# Nanobody variants against a Subtercola 3-hydroxyacyl-CoA dehydrogenase

The target was 3-hydroxyacyl-CoA dehydrogenase from Subtercola.

Target sequence: MEPRVSEPHDTEPQGILESLTLSVLEVLAGVRDLDQMARWVSEDVYRHLMQRVVLSARARQVKGERFIRPTFTIGRTVHSEPAPGIIEGVVIVHGKARTRAVALRLERLESRWRASAINVL

Starting nanobody, numbered sequentially along the chain: EVQLVESGGGVVQPGGSLRLSCAASGFTFSYSISYWYRQAAGIERELIASIGALGSTKYVDSVKGRFTISRDNSENTMYLQMNSLRAEDTGLYYCAAFVFRRRGGREYWGQGTLVTVSS

Predicted structure:
């Protein structure tokens, strides 16, 4: 038996991109455990997110640990399949303070997609 | 090559304590998610504790407050401190880790160490 990270509920590229995007933003906001994403991202992405989480947590500690209640709305998602087993996408996300773009690269590993790059722009 | 080797199992009376160790080679625990599972006779393996790359710990209710998972990164060893042992804790205890590889992650398992709680 294996521990499971929450799976994206949609097998289509748009749904997977949007679920991963929201999960990343929640992780960076400190409301989702990074370990929930481990099976859905590459080691490089995981290590990068780990560094970002540590920095974000230190910043919140310095600012007095204000509760963060992120509300995100997906605006637009565009994607393409530039090669078999490769999806590249951009997800636009509207938050309270600003609109952000998240660029993702997904690679097919056996029967599932995993993010090999995630850039929050 | 990745290897996980458990040790520290044995026979103990109810109410007693044991400390299990899991020595890792071929990867470092500081970059993995690590787990302890147990398996009683006739039952599927049960996840009982985990420790994440950032050190967060989780436990199933049946062991919470009695068992403590920890990690010593300098010795690349994970531990399970088991206190207030009960007969129902008897079983084969496995360490496991989710280890990142170039093509995504894999789970690796130890061979298990037997814990018997009996009077």
């Amino acid at each position: 038996m294996e521990p499971r990270v929450s799976e994206p509920h949609d097998t289509e590229p748009q749904g997977i991109l949007e679920s991963l995007t929201l999960s990343v933003l929640e992780v960076l906001a400190g409301v989702r455990d990074l370990d929930q994403m481990a099976r859905w991202v590459s080691e490089d992405v995981y290590r990068h997110l780990m560094q970002r989480v540590v920095l974000s947590a230190r910043a919140r500690q310095v600012k007095g640990e204000r509760f963060i209640r992120p509300t995100f709305t997906i605006g637009r998602t565009v994607h393409s399949e530039p090669a078999p087993g490769i999806i590249e996408g951009v997800v636009i996300v509207h938050g309270k303070a600003r609109t952000r773009a998240v660029a993702l690269r997904l690679e097919r590993l056996e029967s599932r997609w995993r993010a090999s790059a995630i850039n929050v722009l | 090559e990745v290897q996980l080797v458990e040790s520290g199992g044995g026979v103990v009376q109810p109410g007693g304590s044991l400390r299990l160790s899991c020595a890792a080679s071929g990867f470092t625990f500081s970059y993995s998610i690590s787990y302890w599972y147990r398996q009683a006779a006739g039952i599927e393996r049960e996840l009982i504790a985990s420790i994440g790359a950032l050190g967060s710990t989780k436990y199933v209710d049946s062991v919470k407050g009695r068992f403590t998972i920890s990690r010593d990164n300098s010795e690349n060893t994970m531990y399970l401190q088991m206190n207030s042992l009960r007969a129902e804790d008897t079983g084969l205890y496995y360490c496991a880790a989710f280890v990142f590889r170039r093509r995504g992650g894999r789970e690796y398992w130890g061979q298990g160490t037997l814990v018997t709680v009996s009077s």

All structures and binding outcomes described here were predicted by a model, not measured.

Mutant 1. F100L, in the nanobody's CDR3 loop, reduced predicted binding. An aromatic ring gave way to a smaller, branched side chain, but neither version was placed reliably on the target, so no contact could explain the loss. The starting design remained the reference, the best design so far and the parent of the next mutant.

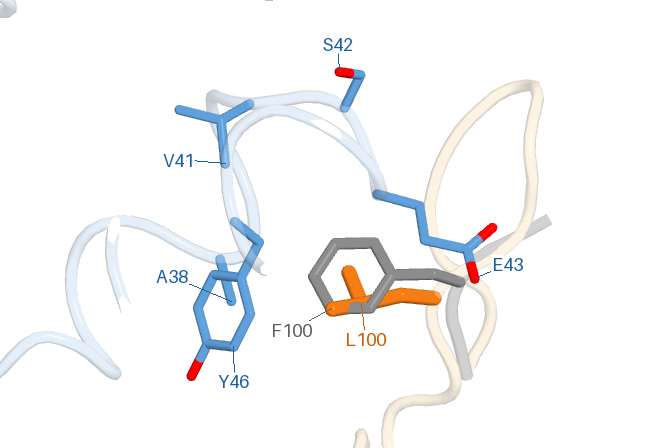
F100L near target Ala38, Glu43 and Tyr46, with the old side chain in gray, the new one in orange and target residues in blue. In every panel, a dashed line is a polar contact in that particular model; the text counts only contacts that most of the models share.

Mutant 2. F98R, also in CDR3, was predicted to be damaging and was not kept. It put a flexible, positively charged side chain in place of a hydrophobic ring. The binding geometry was uncertain both before and after, leaving the cause open.

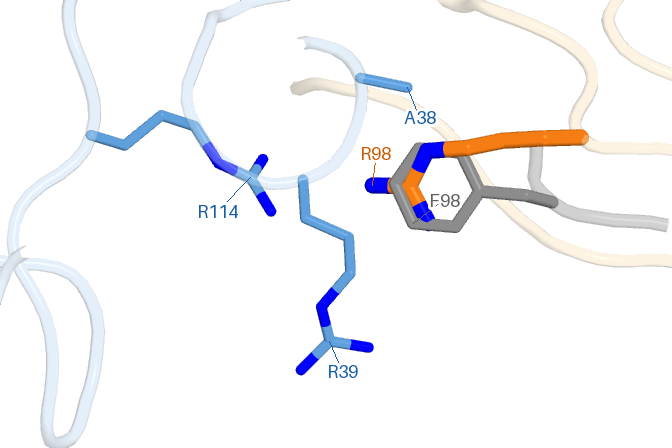
F98R with target Ala38, Arg39 and Arg114.

Mutant 3. Y35A+F100Y made the nanobody less likely to bind, by the model. The pair removed a phenol ring from CDR1 and added a hydroxyl to the ring at position 100. No dependable complex emerged, and this mutant alone could not separate the two effects. The reference stayed as it was.

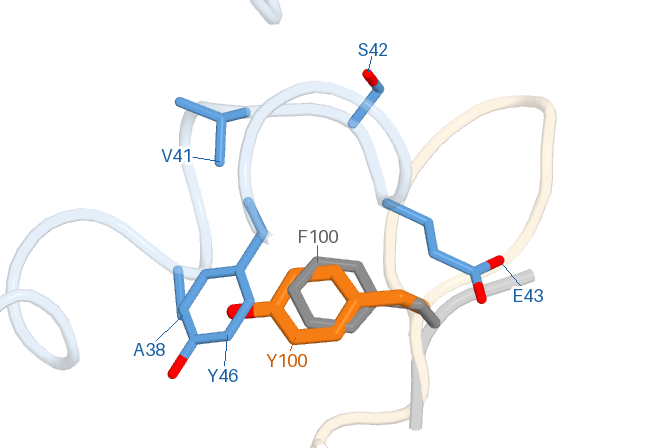
The F100Y change of Y35A+F100Y, with target Ala38, Glu43 and Tyr46.

Mutant 4. F100Y alone increased predicted affinity and became the reference. The nanobody now had a well-defined position, in which its Tyr100 lay against target Ser42, Glu43 and Tyr46 and hydrogen bonded to the backbone of target Ala38. The added hydroxyl probably helped to anchor the ring. The result also pointed to Y35A as the harmful half of mutant 3.

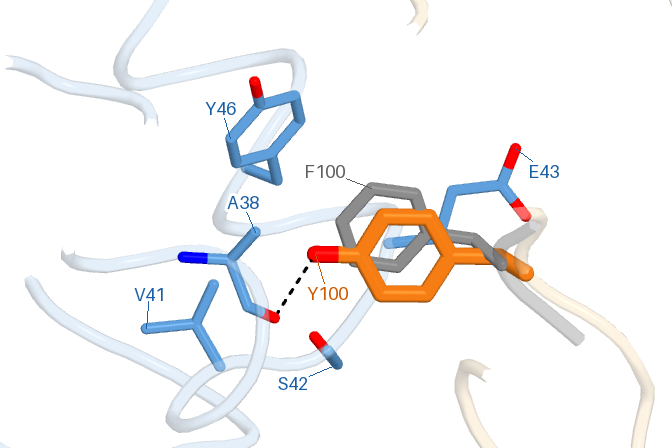
F100Y with target Ala38, Ser42, Glu43 and Tyr46.

Mutant 5. Y31I, in CDR1, left predicted binding essentially unchanged and was not carried forward. Nanobody Tyr31 had rested on target Met50, whereas Ile31 also reached Tyr46 and Arg47 on the same helix. Meanwhile nanobody Ala53 gained contact with target Met50 but lost its backbone hydrogen bond to target Asp35, so gains and losses may have cancelled.

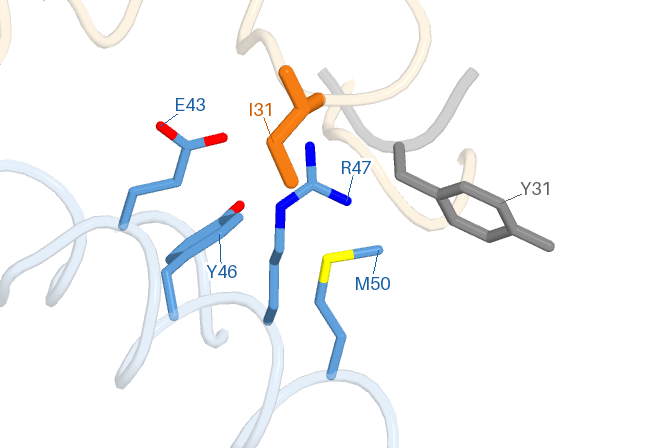
Y31I with target Tyr46, Arg47 and Met50.

Mutant 6. Y100H was predicted to be tolerated, with no clear gain, and the reference kept Tyr100. Histidine preserved the hydrogen bond to the backbone of target Ala38 and the packing against Glu43 and Tyr46, while leaning on Ala38 in place of Ser42. A smaller ring able to donate a hydrogen bond could apparently do much the same job.

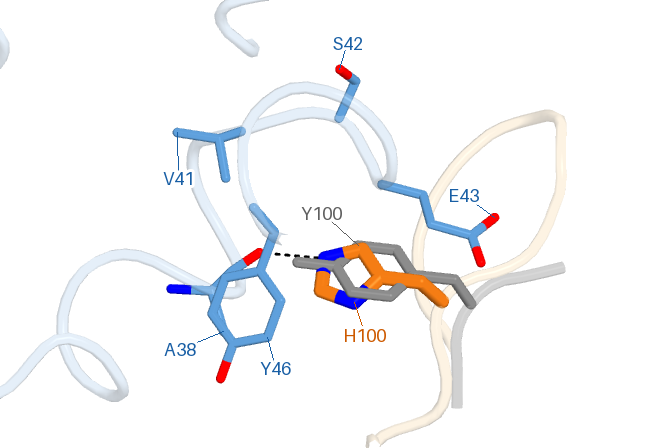
Y100H with target Ala38, Ser42, Glu43 and Tyr46.

Mutant 7. With E107D, in CDR3, predicted binding improved, giving a new reference. Nanobody Glu107 had both packed against target Arg39 and formed a salt bridge with it, and Asp107 retained only the salt bridge. The shorter side chain may have held the charge pair with less freedom to lose on binding, though the contacts did not establish this.

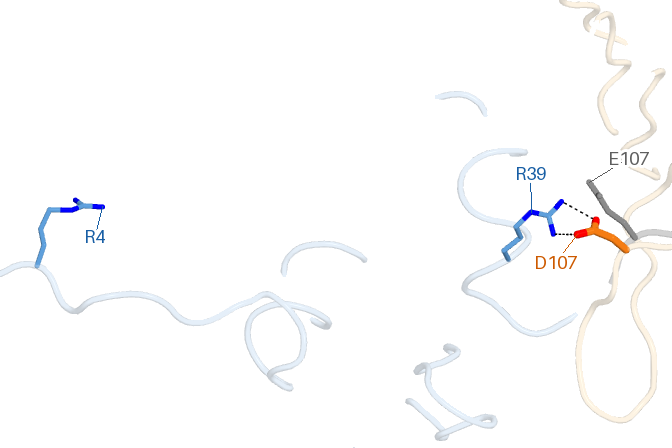
E107D with target Arg4 and Arg39.

Mutant 8. Y100F decreased predicted affinity, so Tyr100 stayed. The phenylalanine ring sat against target Ala38, Glu43 and Tyr46, but the hydrogen bond to the Ala38 backbone was gone and the nanobody moved on the target. In this background, the hydroxyl seemed to help fix the binding orientation.

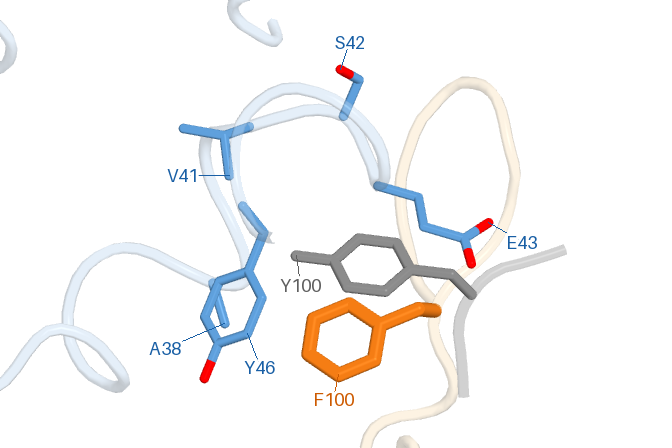
Y100F with target Ala38, Glu43 and Tyr46.

Mutant 9. D107I was predicted to be severely damaging and was dropped. Isoleucine has no charge with which to replace the salt bridge between nanobody Asp107 and target Arg39, and the model could no longer settle on a complex. That charge pair was probably one of the main supports of the interface.

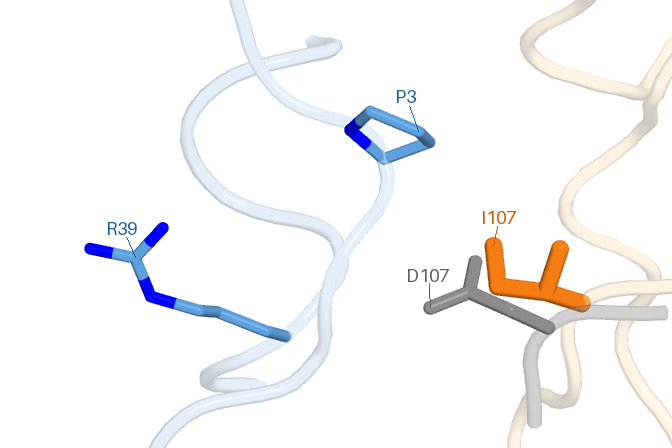
D107I with target Pro3 and Arg39.

Mutant 10. S56H, in CDR2, made little difference to predicted affinity, and the reference kept serine. Nanobody Ser56 had only grazed target Asp33 and Asp35, and histidine found no consistent partner. There was apparently little to lose at this edge of the interface.

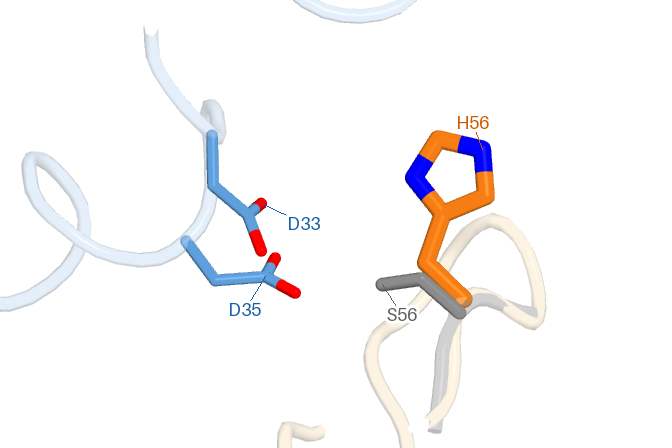
S56H with target Asp33 and Asp35.

Mutant 11. Y31I+Y100F was predicted to be advantageous, and both changes entered the reference. Nanobody Ile31 extended its contact from target Met50 to Tyr46 and Arg47, and nanobody Ala53 also met Met50. Phe100 gave up the hydrogen bond but nestled against target Ala38, Ser42, Glu43 and Tyr46. Since Y100F alone had harmed the same reference, Ile31 made the difference, although it had been neutral alongside Tyr100 and Glu107. Broader packing on the target helix may have made the hydroxyl dispensable.

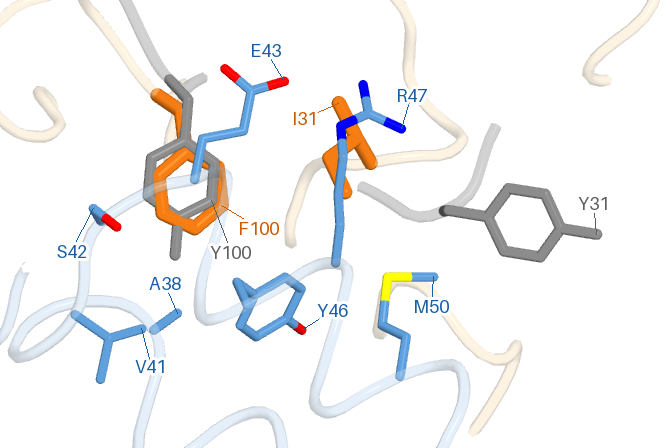
Y31I+Y100F with target Ala38, Glu43, Tyr46, Arg47 and Met50.

Mutant 12. After G104R, in CDR3, the nanobody was less likely to bind, by the model, and glycine was retained. Gly104 had only brushed target Leu109. The new arginine formed a salt bridge with target Glu110, and nanobody Arg103 formed another with target Asp44. However, nanobody Ile31 lost target Tyr46 and nanobody Phe100 lost target Ala38, suggesting that the added charge pairs did not repay the disturbance to the central packing.

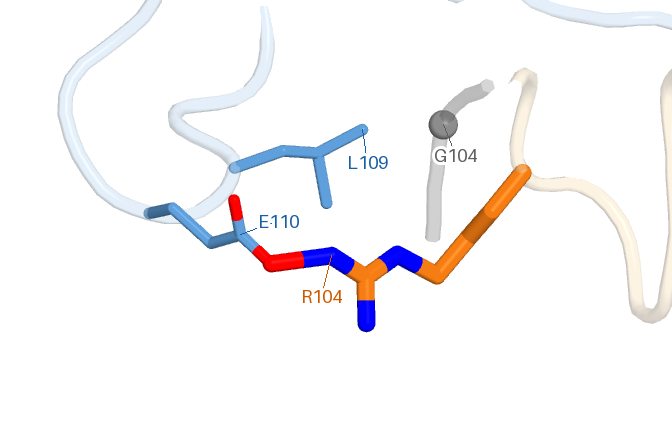
G104R with target Leu109 and Glu110.

Mutant 13. F98S sharply reduced predicted binding and was discarded. The ring of nanobody Phe98 had covered target Ala38 and Arg39, and with serine there the complex was no longer reliably defined. A small polar side chain presumably could not replace the broad surface that a ring offers to alanine and to the long arginine side chain.

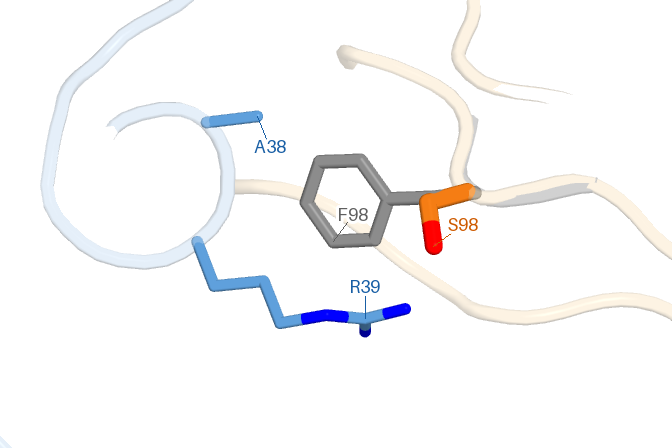
F98S laid onto the reference's pose, with target Ala38 and Arg39.

Mutant 14. Predicted affinity decreased steeply with Y35E+R103P, and neither change was kept. Nanobody Tyr35 had hydrogen bonded to target Arg39, which the shorter glutamate scarcely reached despite its complementary charge. Pro103 sat more closely on target Leu109 than arginine had, and nanobody Lys58 gained contact with target Asp33. Losing Tyr35 was a plausible cause, consistent with mutant 3, but proline could also have strained CDR3.

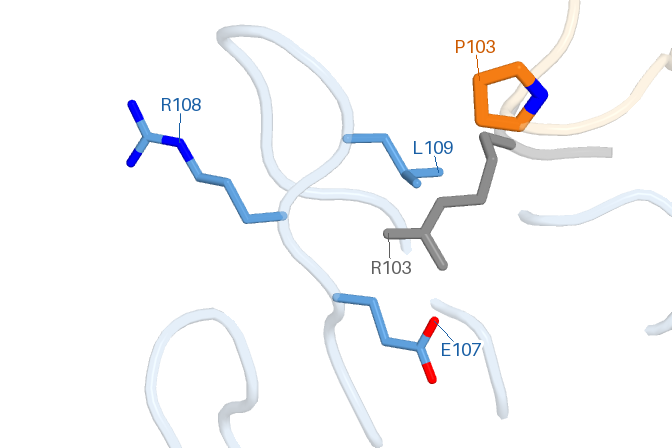
The R103P change of Y35E+R103P, with target Glu107, Arg108 and Leu109.

Mutant 15. S34M, in CDR1, improved predicted binding and joined the reference. Neither serine nor methionine made lasting contact with the target, although nearby nanobody Ile31 exchanged target Tyr46 for Glu43. The contacts did not explain the gain, which may have come indirectly from the way methionine supported the loop.

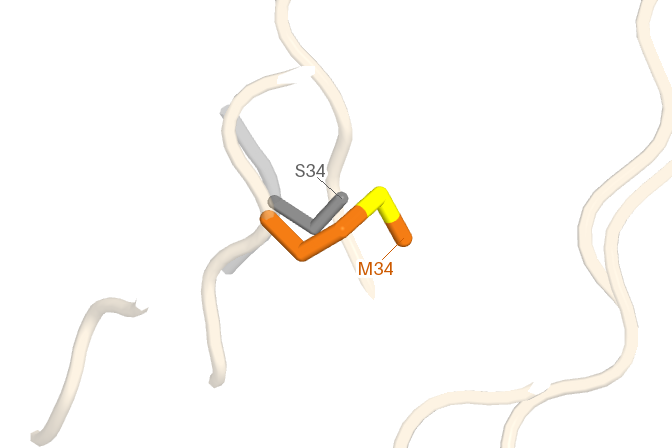
S34M, with no target residue close enough to be drawn.

Mutant 16. I33V+F100R made binding far less likely, by the model, and the reference stood. In CDR1, Val33 touched target Asp35 as isoleucine had. Nanobody Arg100 hydrogen bonded to the backbone of target Ala38 and lay along Glu43 and Tyr46, but lacked the ring's packing against Ala38 and Ser42. The missing ring was a reasonable suspect, though a cost from the smaller valine could not be excluded.

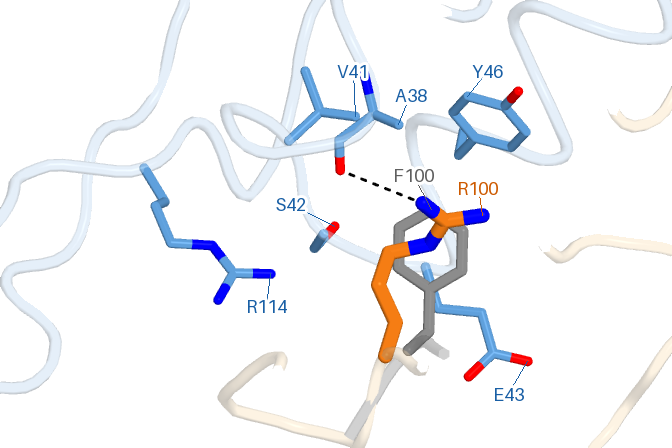
The F100R change of I33V+F100R, with target Ala38, Ser42, Glu43 and Tyr46.

Mutant 17. F100L was predicted to be highly damaging in this background, and Phe100 stayed. Leucine still met target Glu43 and Tyr46 but no longer reached Ala38 or Ser42. A new hydrogen bond between the backbones of nanobody Arg101 and target Glu43 did not compensate. Together with mutant 1, this suggested that the site needed the shape of a flat ring more than hydrophobicity alone.

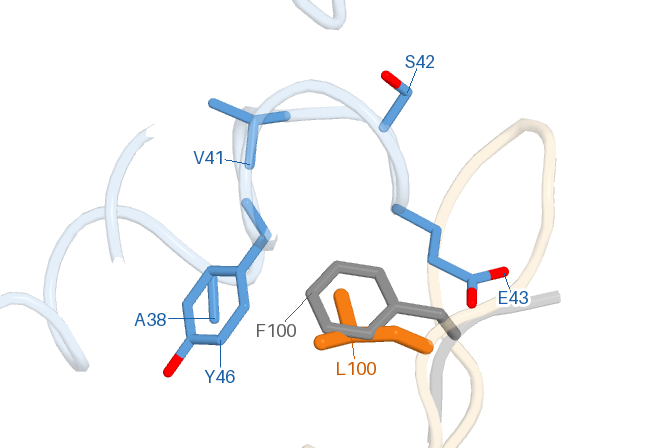
F100L with target Ala38, Ser42, Glu43 and Tyr46.

Mutant 18. F100Y left predicted affinity about the same, so the reference kept phenylalanine. Tyrosine traded packing against target Ala38 for the hydrogen bond to its backbone, and held on to Ser42, Glu43 and Tyr46. The hydroxyl that had helped in mutant 4 seemed optional once the nanobody carried Ile31 and Met34.

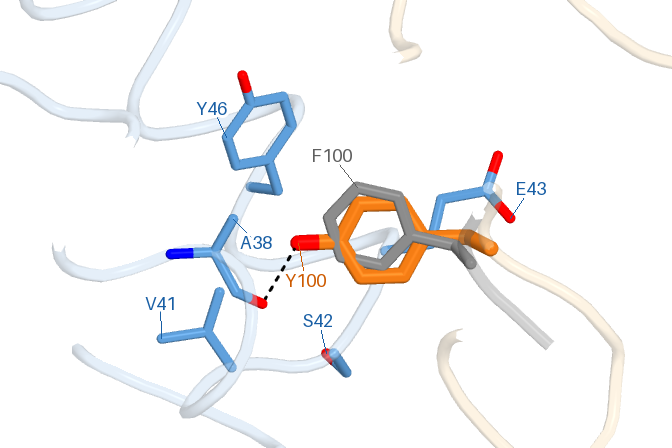
F100Y with target Ala38, Val41, Ser42, Glu43 and Tyr46.

The best design overall was mutant 15, which differed from the start by Y31I+S34M+E107D. Its predicted binding was greatly improved over that of the starting nanobody, and its interface was modelled with confidence.

Final sequence: EVQLVESGGGVVQPGGSLRLSCAASGFTFSISIMYWYRQAAGIERELIASIGALGSTKYVDSVKGRFTISRDNSENTMYLQMNSLRAEDTGLYYCAAFVFRRRGGRDYWGQGTLVTVSS

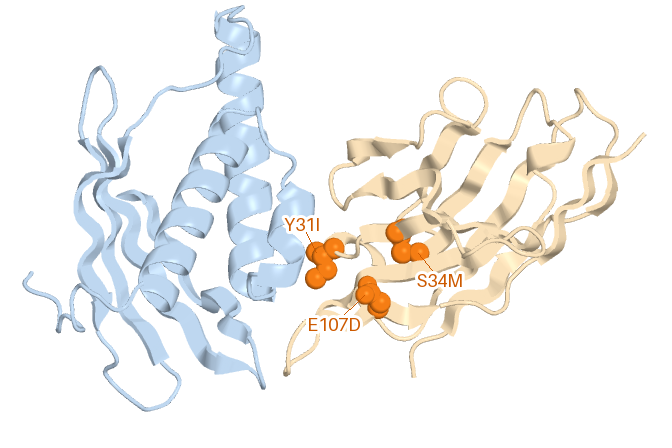
The whole final complex, with the target in pale blue, the nanobody in pale orange and the side chains that differ from the start as orange spheres.

The predictions favored a binder that surrounded target Arg39 with an acid, a hydrogen-bonding partner and a ring. In the nanobody these were Asp107, which did better than glutamate, Tyr35, and Phe98, which also covered target Ala38. They also favored an aromatic ring at nanobody position 100, set among target Ala38, Ser42, Glu43 and Tyr46. With Tyr31 in the nanobody, that ring did best with a hydrogen bond donor, as in tyrosine or histidine. With Ile31 and Met34, phenylalanine served as well as tyrosine.

Around this center, the favored design used aliphatic side chains against the target's helices: nanobody Ile31 on target Glu43 and Arg47, Ile33 on target Asp35, Ala53 on target Tyr46 and Met50, and Leu54 on target Met50 and Val53. At the edge, nanobody Lys58 touched target Asp33 and Ser56 hydrogen bonded to it, although histidine had earlier been tolerated at position 56. Nanobody Met34 helped without any stable contact of its own.

The predictions argued against replacing the nanobody's acid at 107 with a hydrophobic residue, putting serine or arginine at 98, placing leucine at 100, or exchanging Gly104 for arginine. Loss of Tyr35 and arginine at 100 also looked unfavorable, though both were seen only in paired changes. New salt bridges and hydrogen bonds did not improve predicted binding when they came at the expense of packing around position 100.